# Substitutions in a minibinder against a Thalassotalea DUF2846 protein

The target, a DUF2846 domain-containing protein from Thalassotalea: MKLTKPLAIALFGFMPFVSFADDNSEQATAQAAELSNQCGVVSIYKRPPENKNIYWVNINTVDGVPVGSGSHTFQLSPGLHKIKVVEQITDSYFTRRRGKMLNYKVFEINVEPNKKYYLGAKYLRKHRSKLTTGEYWEPIIWKTSDRDCEI

The starting 66-residue binder: MKNFEIIDLKTKKTIPFQAASLEEAREKKRELVAKHGLDPKKVRLIILAKKDGTEYKILIYDPEDQ

This is the structural model for those sequences.
């Protein structure tokens, strides 16, 4: 029943990540490098197919963290994330009724490693009059592609 | 106060800092890029966030980084 030796070694990856710390912990460095190499990407930066009633969204928060306007693509750890979004539907008949109303929704996504997810707003035309409840739309993933992480 | 980093994609070196908001963090990023002579197209802003008690990183792609 002898020990179990090279467990920590299997977690070793090469990442000269340690920003400035002259850290000598080879095991901690390998674990940090492995974790930083596991990511997925979420984006709103791709024109959705409007002919299929899929429109742009804007992102407000990621896991409750405000990310503001101007940020359109995010690299996240694998696993479950909550993204607060709002539709940017441009159907002219609908926009006259909605006006400047903001109907935020929280979208939950399970991020897989090395995947890029494109978000959009599915316009549910049969519910177009249900403005205050927000039933006229739902957030969706309308495209998924392979993507290597930048870091 | 919230925790942030910038990362230089060329060297993988990080510079941690704190700021009260993402807007302040973007300004600090610009300052650090200039101070250290970094290529602004090769620097990314990272939010150090927590989810269920576990720390993780949100890397942000700004339009200005392209």
């Amino acid at each position: 029943m002898k020990l179990t030796k090279p467990l920590a070694i299997a977690l070793f990856g090469f990442m000269p990540f340690v920003s400035f710390a002259d850290d000598n912990s080879e095991q901690a460095t390998a674990q940090a490098a492995e974790l930083s190499n596991q990511c997925g990407v979420v984006s709103i930066y791709k024109r959705p197919p409007e002919n299929k009633n899929i429109y742009w969204v804007n992102i407000n928060t990621v896991d409750g963290v405000p990310v503001g306007s101007g940020s359109h693509t995010f690299q996240l750890s694998p696993g479950l994330h909550k993204i607060k979004v709002v539709e940017q539907i441009t159907d002219s008949y609908f926009t006259r009724r909605r006006g400047k109303m903001l109907n935020y929704k929280v979208f939950e996504i399970n991020v897989e490693p090395n995947k890029k997810y494109y978000l959009g707003a599915k316009y549910l035309r049969k519910h177009r009059s249900k403005l205050t409840t927000g039933e006229y739309w739902e957030p969706i993933i309308w495209k998924t592609s392979d993507r290597d992480c930048e870091i | 106060m919230k925790n942030f980093e910038i990362i230089d994609l060329k060297t993988k070196k990080t510079i941690p800092f704190q700021a009260a908001s993402l807007e302040e963090a973007r300004e600090k990023k610009r300052e650090l890029v200039a101070k250290h002579g970094l290529d602004p197209k090769k620097v990314r802003l990272i939010i150090l966030a927590k989810k269920d008690g576990t720390e993780y990183k949100i890397l942000i792609y700004d339009p200005e980084d392209q």

At the site, binder strand 4 pairs with a target strand, with backbone hydrogen bonds from L59 to target Q75 and from Y61 to target T73. Binder I58 lies against target V62, F74 and L76, while binder Y56 and R44 reach the acidic target residues D63 and E150, respectively.

All structures and outcomes here are computed predictions, with no binding measured. Each round modifies the parent, meaning the best design so far. Residues belong to the binder unless marked as the target's.

## Round 1: L9Y/R26S

Which is predicted to bind more tightly, the L9Y/R26S variant or the parent? The parent, so it stays.

Loop residue L9 only grazes target E150 and I151, whereas tyrosine packs against both and hydrogen-bonds to the glutamate. In helix 1, the short serine loses R26's hydrogen bond to target S71. That loss may outweigh the gain, but neither substitution is tested alone.

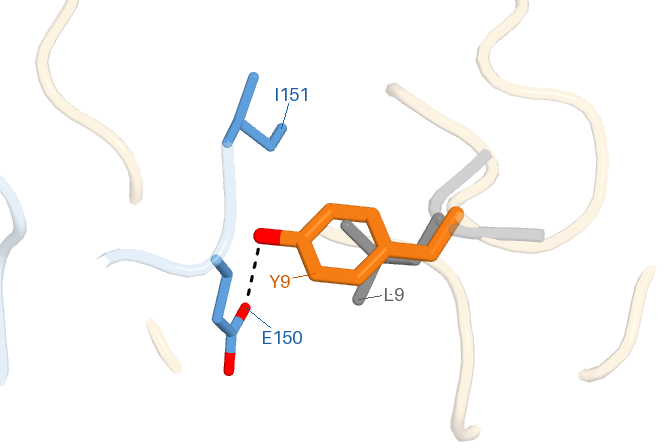
L9Y beside target E150 and I151, with the old side chain gray, the new one orange and target residues blue. Dashes in these pictures mark polar contacts in a single prediction; a bond that most other predictions lack is treated as absent in the text.

## Round 2: L59Y

Would you agree that L59Y makes a better binder? The prediction disagrees: it binds worse.

Tyrosine keeps the strand pairing and the packing against target Q75 and I151. Despite new contacts elsewhere, R44's salt bridge and Y61's packing with target E150 disappear, suggesting that the larger ring disturbs its neighbors.

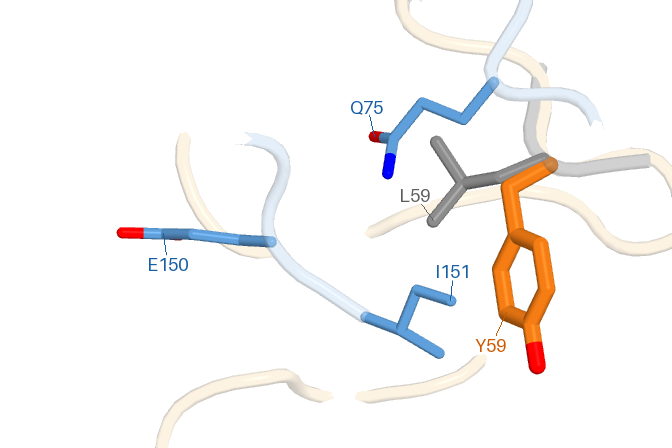
L59Y with target Q75, E150 and I151.

## Round 3: T11I

How does the T11I variant bind compared with the parent? More weakly, as modelled.

Neither the polar threonine nor the nonpolar isoleucine makes lasting contact with the target from this loop. The binder docks differently, but the contacts do not explain why.

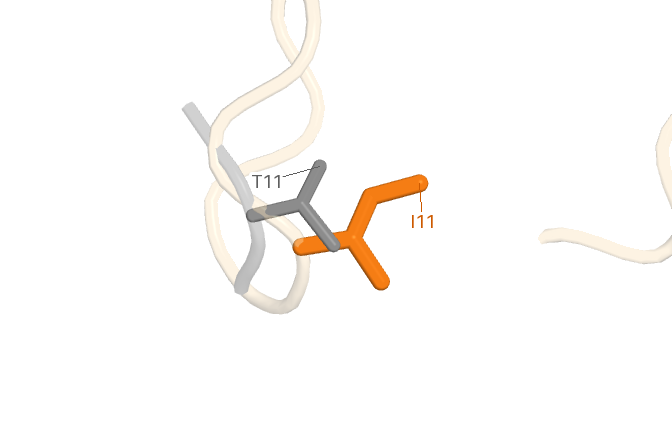
T11I, with the old binder laid onto the new pose and no target residue near enough to draw.

## Round 4: K2L

What does K2L do to affinity? It raises predicted affinity, and the variant becomes the parent.

In strand 1, lysine brushes target P66, while leucine has no consistent partner. Packing is also lost between Y56 and target S77, and between P63 and target G70, so the contacts leave the gain unexplained.

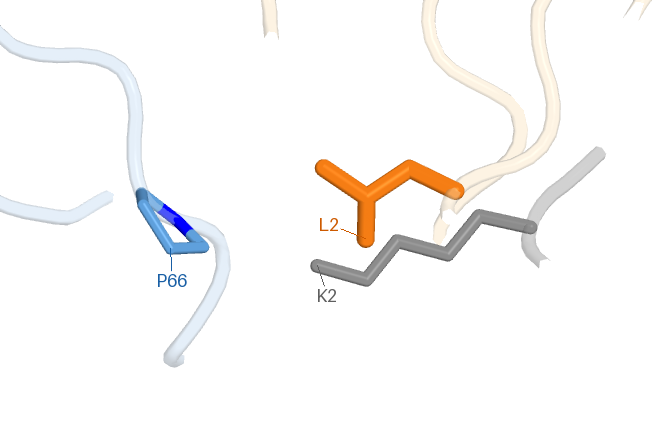
K2L near target P66.

## Round 5: L9M/R26L

Does L9M/R26L help, hurt or make no difference? It hurts predicted binding.

In this parent, L9 rests against target E150 and I151, and methionine keeps only the latter. L26 still touches target G70 but cannot make arginine's hydrogen bonds to that residue's backbone and to target S71. Both variants lacking R26 fare worse, hinting that its polar tip matters, although both also alter L9.

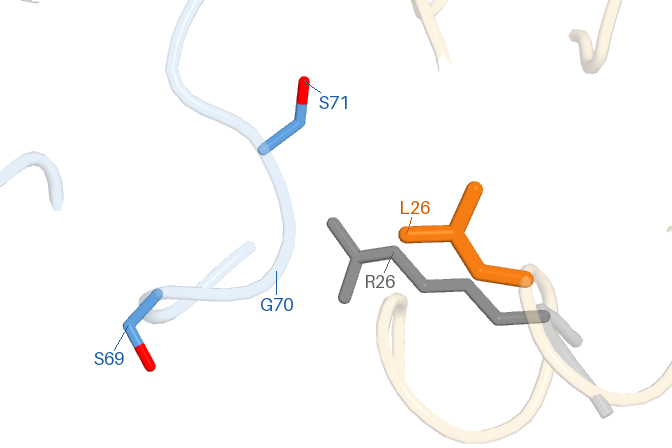
R26L with target S69, G70 and S71.

## Round 6: P63E

Is the P63E variant expected to bind worse? No, about equally, and the parent is retained.

The loop proline skims target G70, and glutamate skims target H72 instead. With so little contact, this position apparently tolerates trading a rigid ring for a flexible, charged side chain.

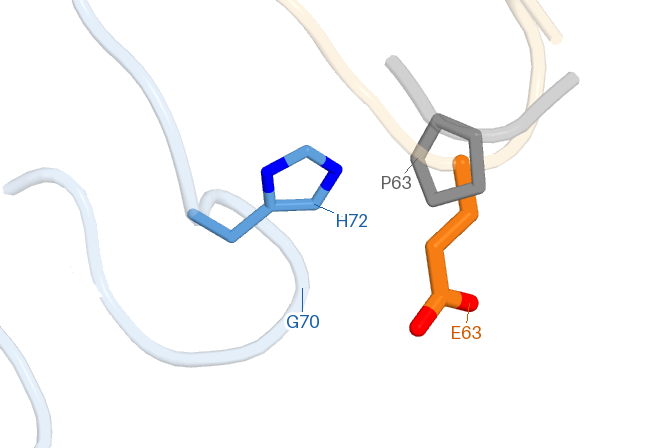
P63E with target G70 and H72.

## Round 7: I60V

Between the I60V variant and the parent, which binds more tightly? The prediction favors the variant, which is carried forward.

Both side chains pack against target F74 from strand 4. Valine is one carbon smaller and keeps the beta branching that suits a strand. It may fit the aromatic ring more comfortably, though the contacts show no difference.

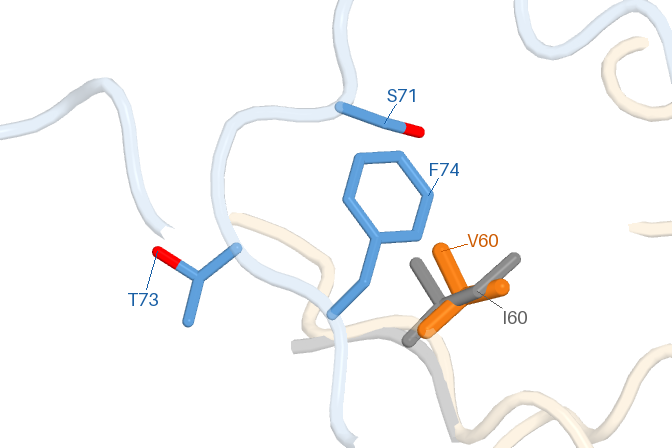
I60V with target S71, T73 and F74.

## Round 8: L59H

Is it fair to claim that L59H improves on the parent? No, it is predicted to bind worse.

Histidine preserves the contacts with target Q75 but gives up target I151, a nonpolar partner well suited to leucine. R44 also loses its salt bridge to target E150, as with L59Y. Rings at position 59 seem to unsettle that ion pair.

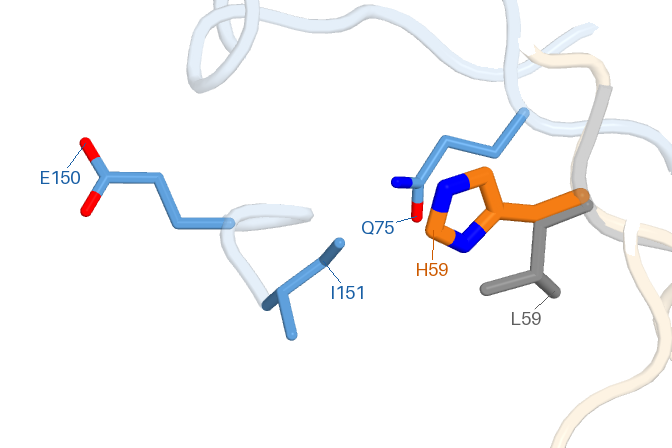
L59H with target Q75, E150 and I151.

## Round 9: A49G/K50E

How does binding compare after A49G/K50E? It is predicted to be far weaker.

In strand 3, A49 lightly touches target V65 and K50 lightly touches target D63. Neither replacement holds a contact, and K51 and Y56 both lose their packing against target H81. Glycine may loosen the strand, and glutamate may repel the aspartate, but their effects cannot be separated here.

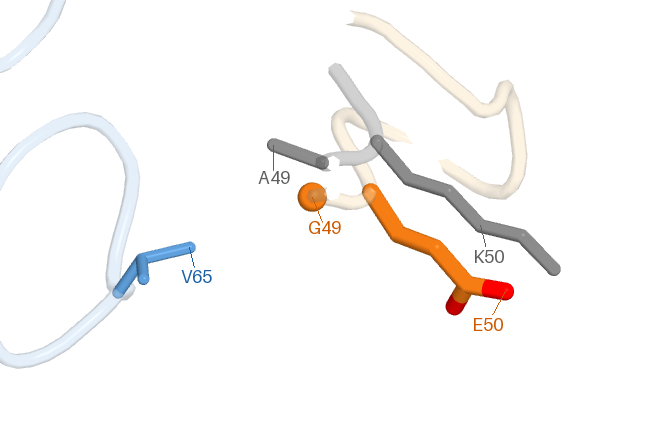
A49G/K50E near target V65.

## Round 10: K12Q

What happens to affinity with K12Q? Predicted affinity drops sharply.

Lysine, in strand 2, makes only glancing contact with target I151. The neutral glutamine instead meets target P66, with the binder docked differently. The positive charge may help select the parent's orientation.

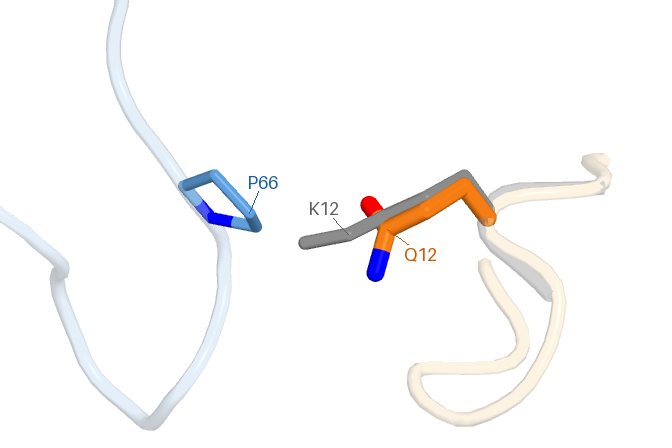
K12Q near target P66, with the old binder laid onto the new pose.

## Round 11: P40R/Y61L

Is P40R/Y61L helpful, harmful or neutral? Helpful to predicted binding, so both substitutions join the parent.

Y61 packs against target T73, F74 and Q75 and hydrogen-bonds to target Q75 and E150. Leucine gives up those side-chain bonds, keeps the backbone pairing, and nestles against target V41, T73 and E150. P63 also gains contact with target Y45.

Loop position 40 has no stable target contact before or after. Repacking around L61 is therefore a plausible cause, but P40R could contribute.

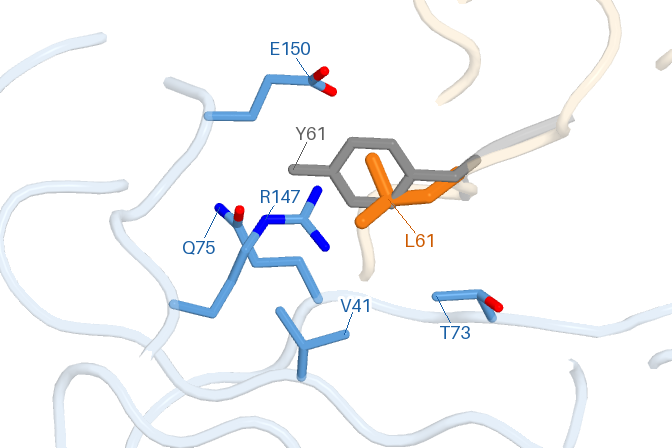
Y61L with target V41, T73, Q75, R147 and E150, the old binder laid onto the new pose.

## Round 12: K12L

Will the K12L variant bind worse? Yes, far worse in the prediction.

K12 has no persistent target contact in this parent. Leucine settles against target P66 and the binder shifts, echoing K12Q. A new hydrophobic contact need not help when the pose moves with it.

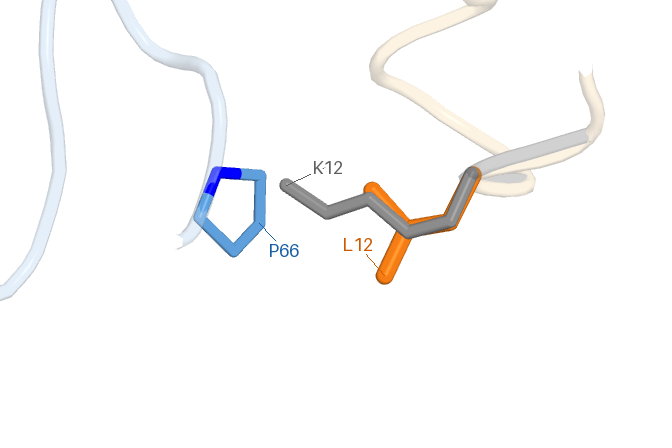
K12L near target P66, with the old binder laid onto the new pose.

## Round 13: K12D

Which should hold the target more tightly, the K12D variant or the parent? The parent, by a wide predicted margin.

With aspartate, the binder cannot be placed reliably, so there are no contacts to interpret. Polar, nonpolar and acidic replacements all do poorly, suggesting a role for lysine's charge that its direct contacts do not reveal.

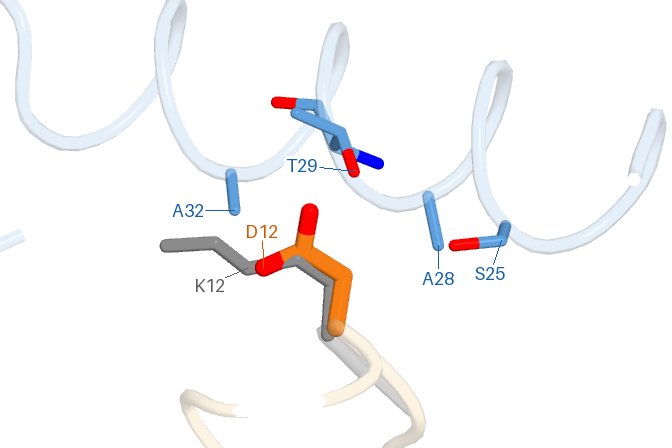
The K12D variant laid onto the parent's pose, with target S25, A28, T29 and A32.

## Round 14: L61A

Would you accept the claim that L61A binds better? The prediction rejects it: binding is far worse.

Alanine retains the backbone bond and packing with target T73 but no longer reaches target V41 or E150. P63 swaps target Y45 for target H72. Strand pairing alone appears insufficient here without a side chain that fills the adjoining space.

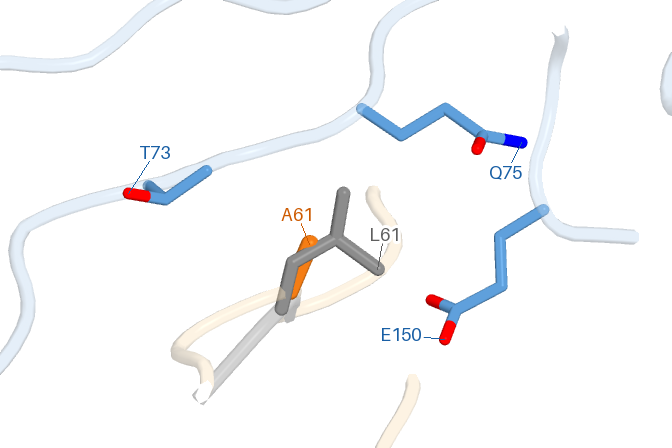
L61A with target T73, Q75 and E150, the old binder laid onto the new pose.

## Round 15: R44Q

How would you describe the R44Q variant's binding? Weaker than the parent's, as computed.

From strand 3, arginine forms a salt bridge with target E150. Glutamine is shorter and uncharged and finds no steady partner, so the missing ion pair is the likely cost.

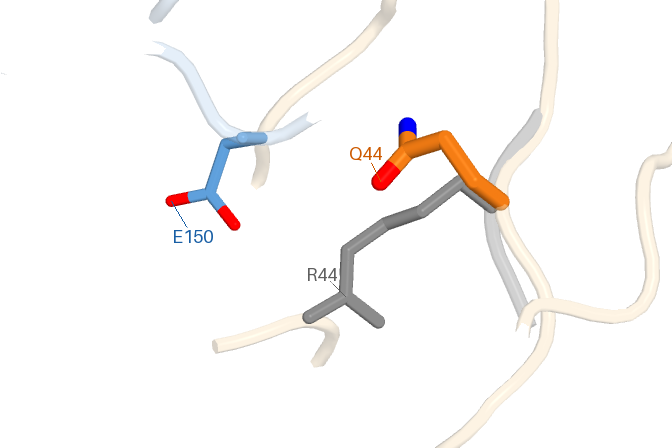
R44Q near target E150.

## Round 16: R44A

What effect does R44A have on affinity? It greatly reduces predicted affinity.

The salt bridge to target E150 is lost again, and new contacts from L59, L61 and D62 do not compensate. Alanine may cost more than glutamine because it also removes most of the side chain's bulk.

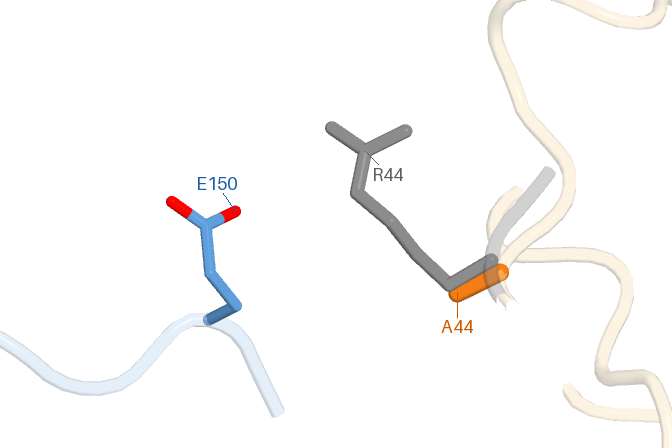
R44A near target E150.

## Round 17: Y56F

Does Y56F help, hurt or leave binding alone? It is predicted to hurt.

In strand 4, tyrosine hydrogen-bonds to target D63 and leans on target H81. Phenylalanine lacks the hydroxyl and simply packs against target D63 and V65. K51's bond to the backbone of target L80 also goes, as does L2's contact with target P66. The aspartate seems to prefer a hydrogen-bond donor.

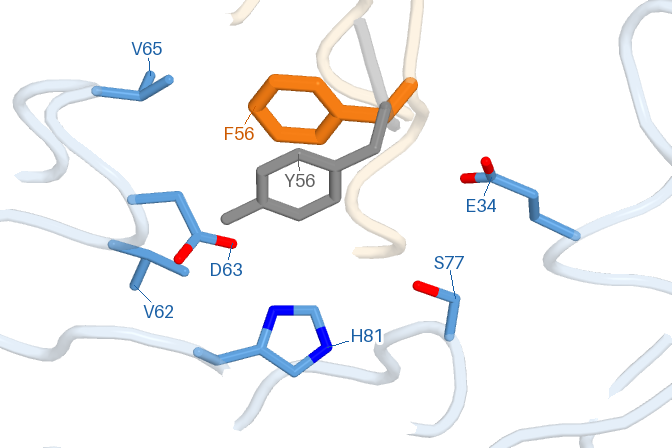
Y56F with target E34, V62, D63, V65, S77 and H81.

## Round 18: Y56H

Is the Y56H variant going to bind worse? No, about equally in the prediction, so the parent keeps tyrosine.

Histidine loses the packing against target H81, but its ring nitrogen preserves a hydrogen bond to target D63. Together with Y56F, this suggests that the bond matters more than the particular ring.

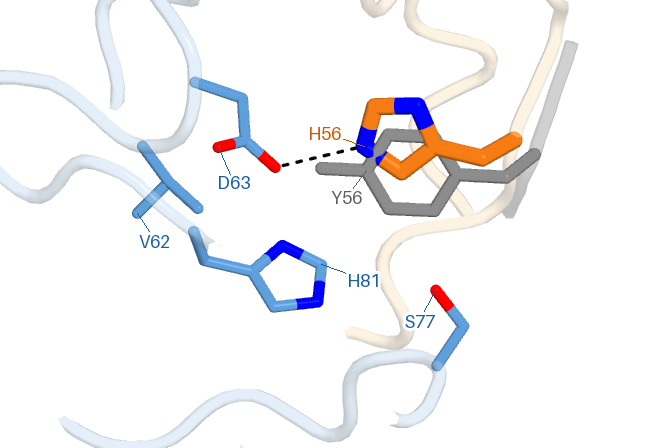
Y56H with target V62, D63, S77 and H81.

## The design with K2L/P40R/I60V/Y61L

The best design carries K2L/P40R/I60V/Y61L. It is predicted to bind far better than the starting binder, and its interface is modelled with confidence.

Its sequence: MLNFEIIDLKTKKTIPFQAASLEEAREKKRELVAKHGLDRKKVRLIILAKKDGTEYKILVLDPEDQ

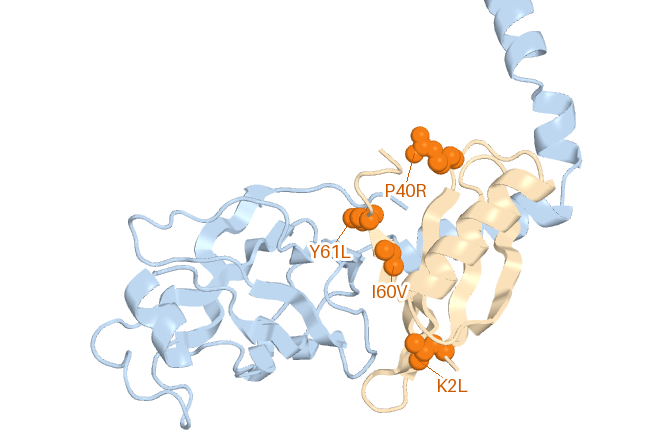
The whole final complex, with the target pale blue, the binder pale orange and the side chains of K2L/P40R/I60V/Y61L as orange spheres.

## What this target wants from a binder

The predictions favor a strand that pairs with target T73 and Q75 and carries branched, nonpolar side chains. I58 covers target V62, F74 and L76, L59 meets target I151, V60 sits on target F74, and L61 reaches target V41. Size matters: valine is preferred to isoleucine at 60, while tyrosine or histidine at 59 and alanine at 61 are disfavored.

Around this core, they favor arginine at 44 for target E150 and a hydrogen-bond donor at 56, tyrosine or histidine, for target D63. K51 bonds to the backbone of target L80, and R26 to target S71. L2, L9, L22 and P63 add packing against target P66, I151, V67 and Y45, respectively.

The predictions also caution against treating residues with little contact as free to change. They strongly favor lysine at 12, and they disfavor T11I, A49G/K50E and both joint replacements of L9 and R26. Above all, they favor keeping the binder's orientation and its partners for target D63 and E150 over adding contacts elsewhere.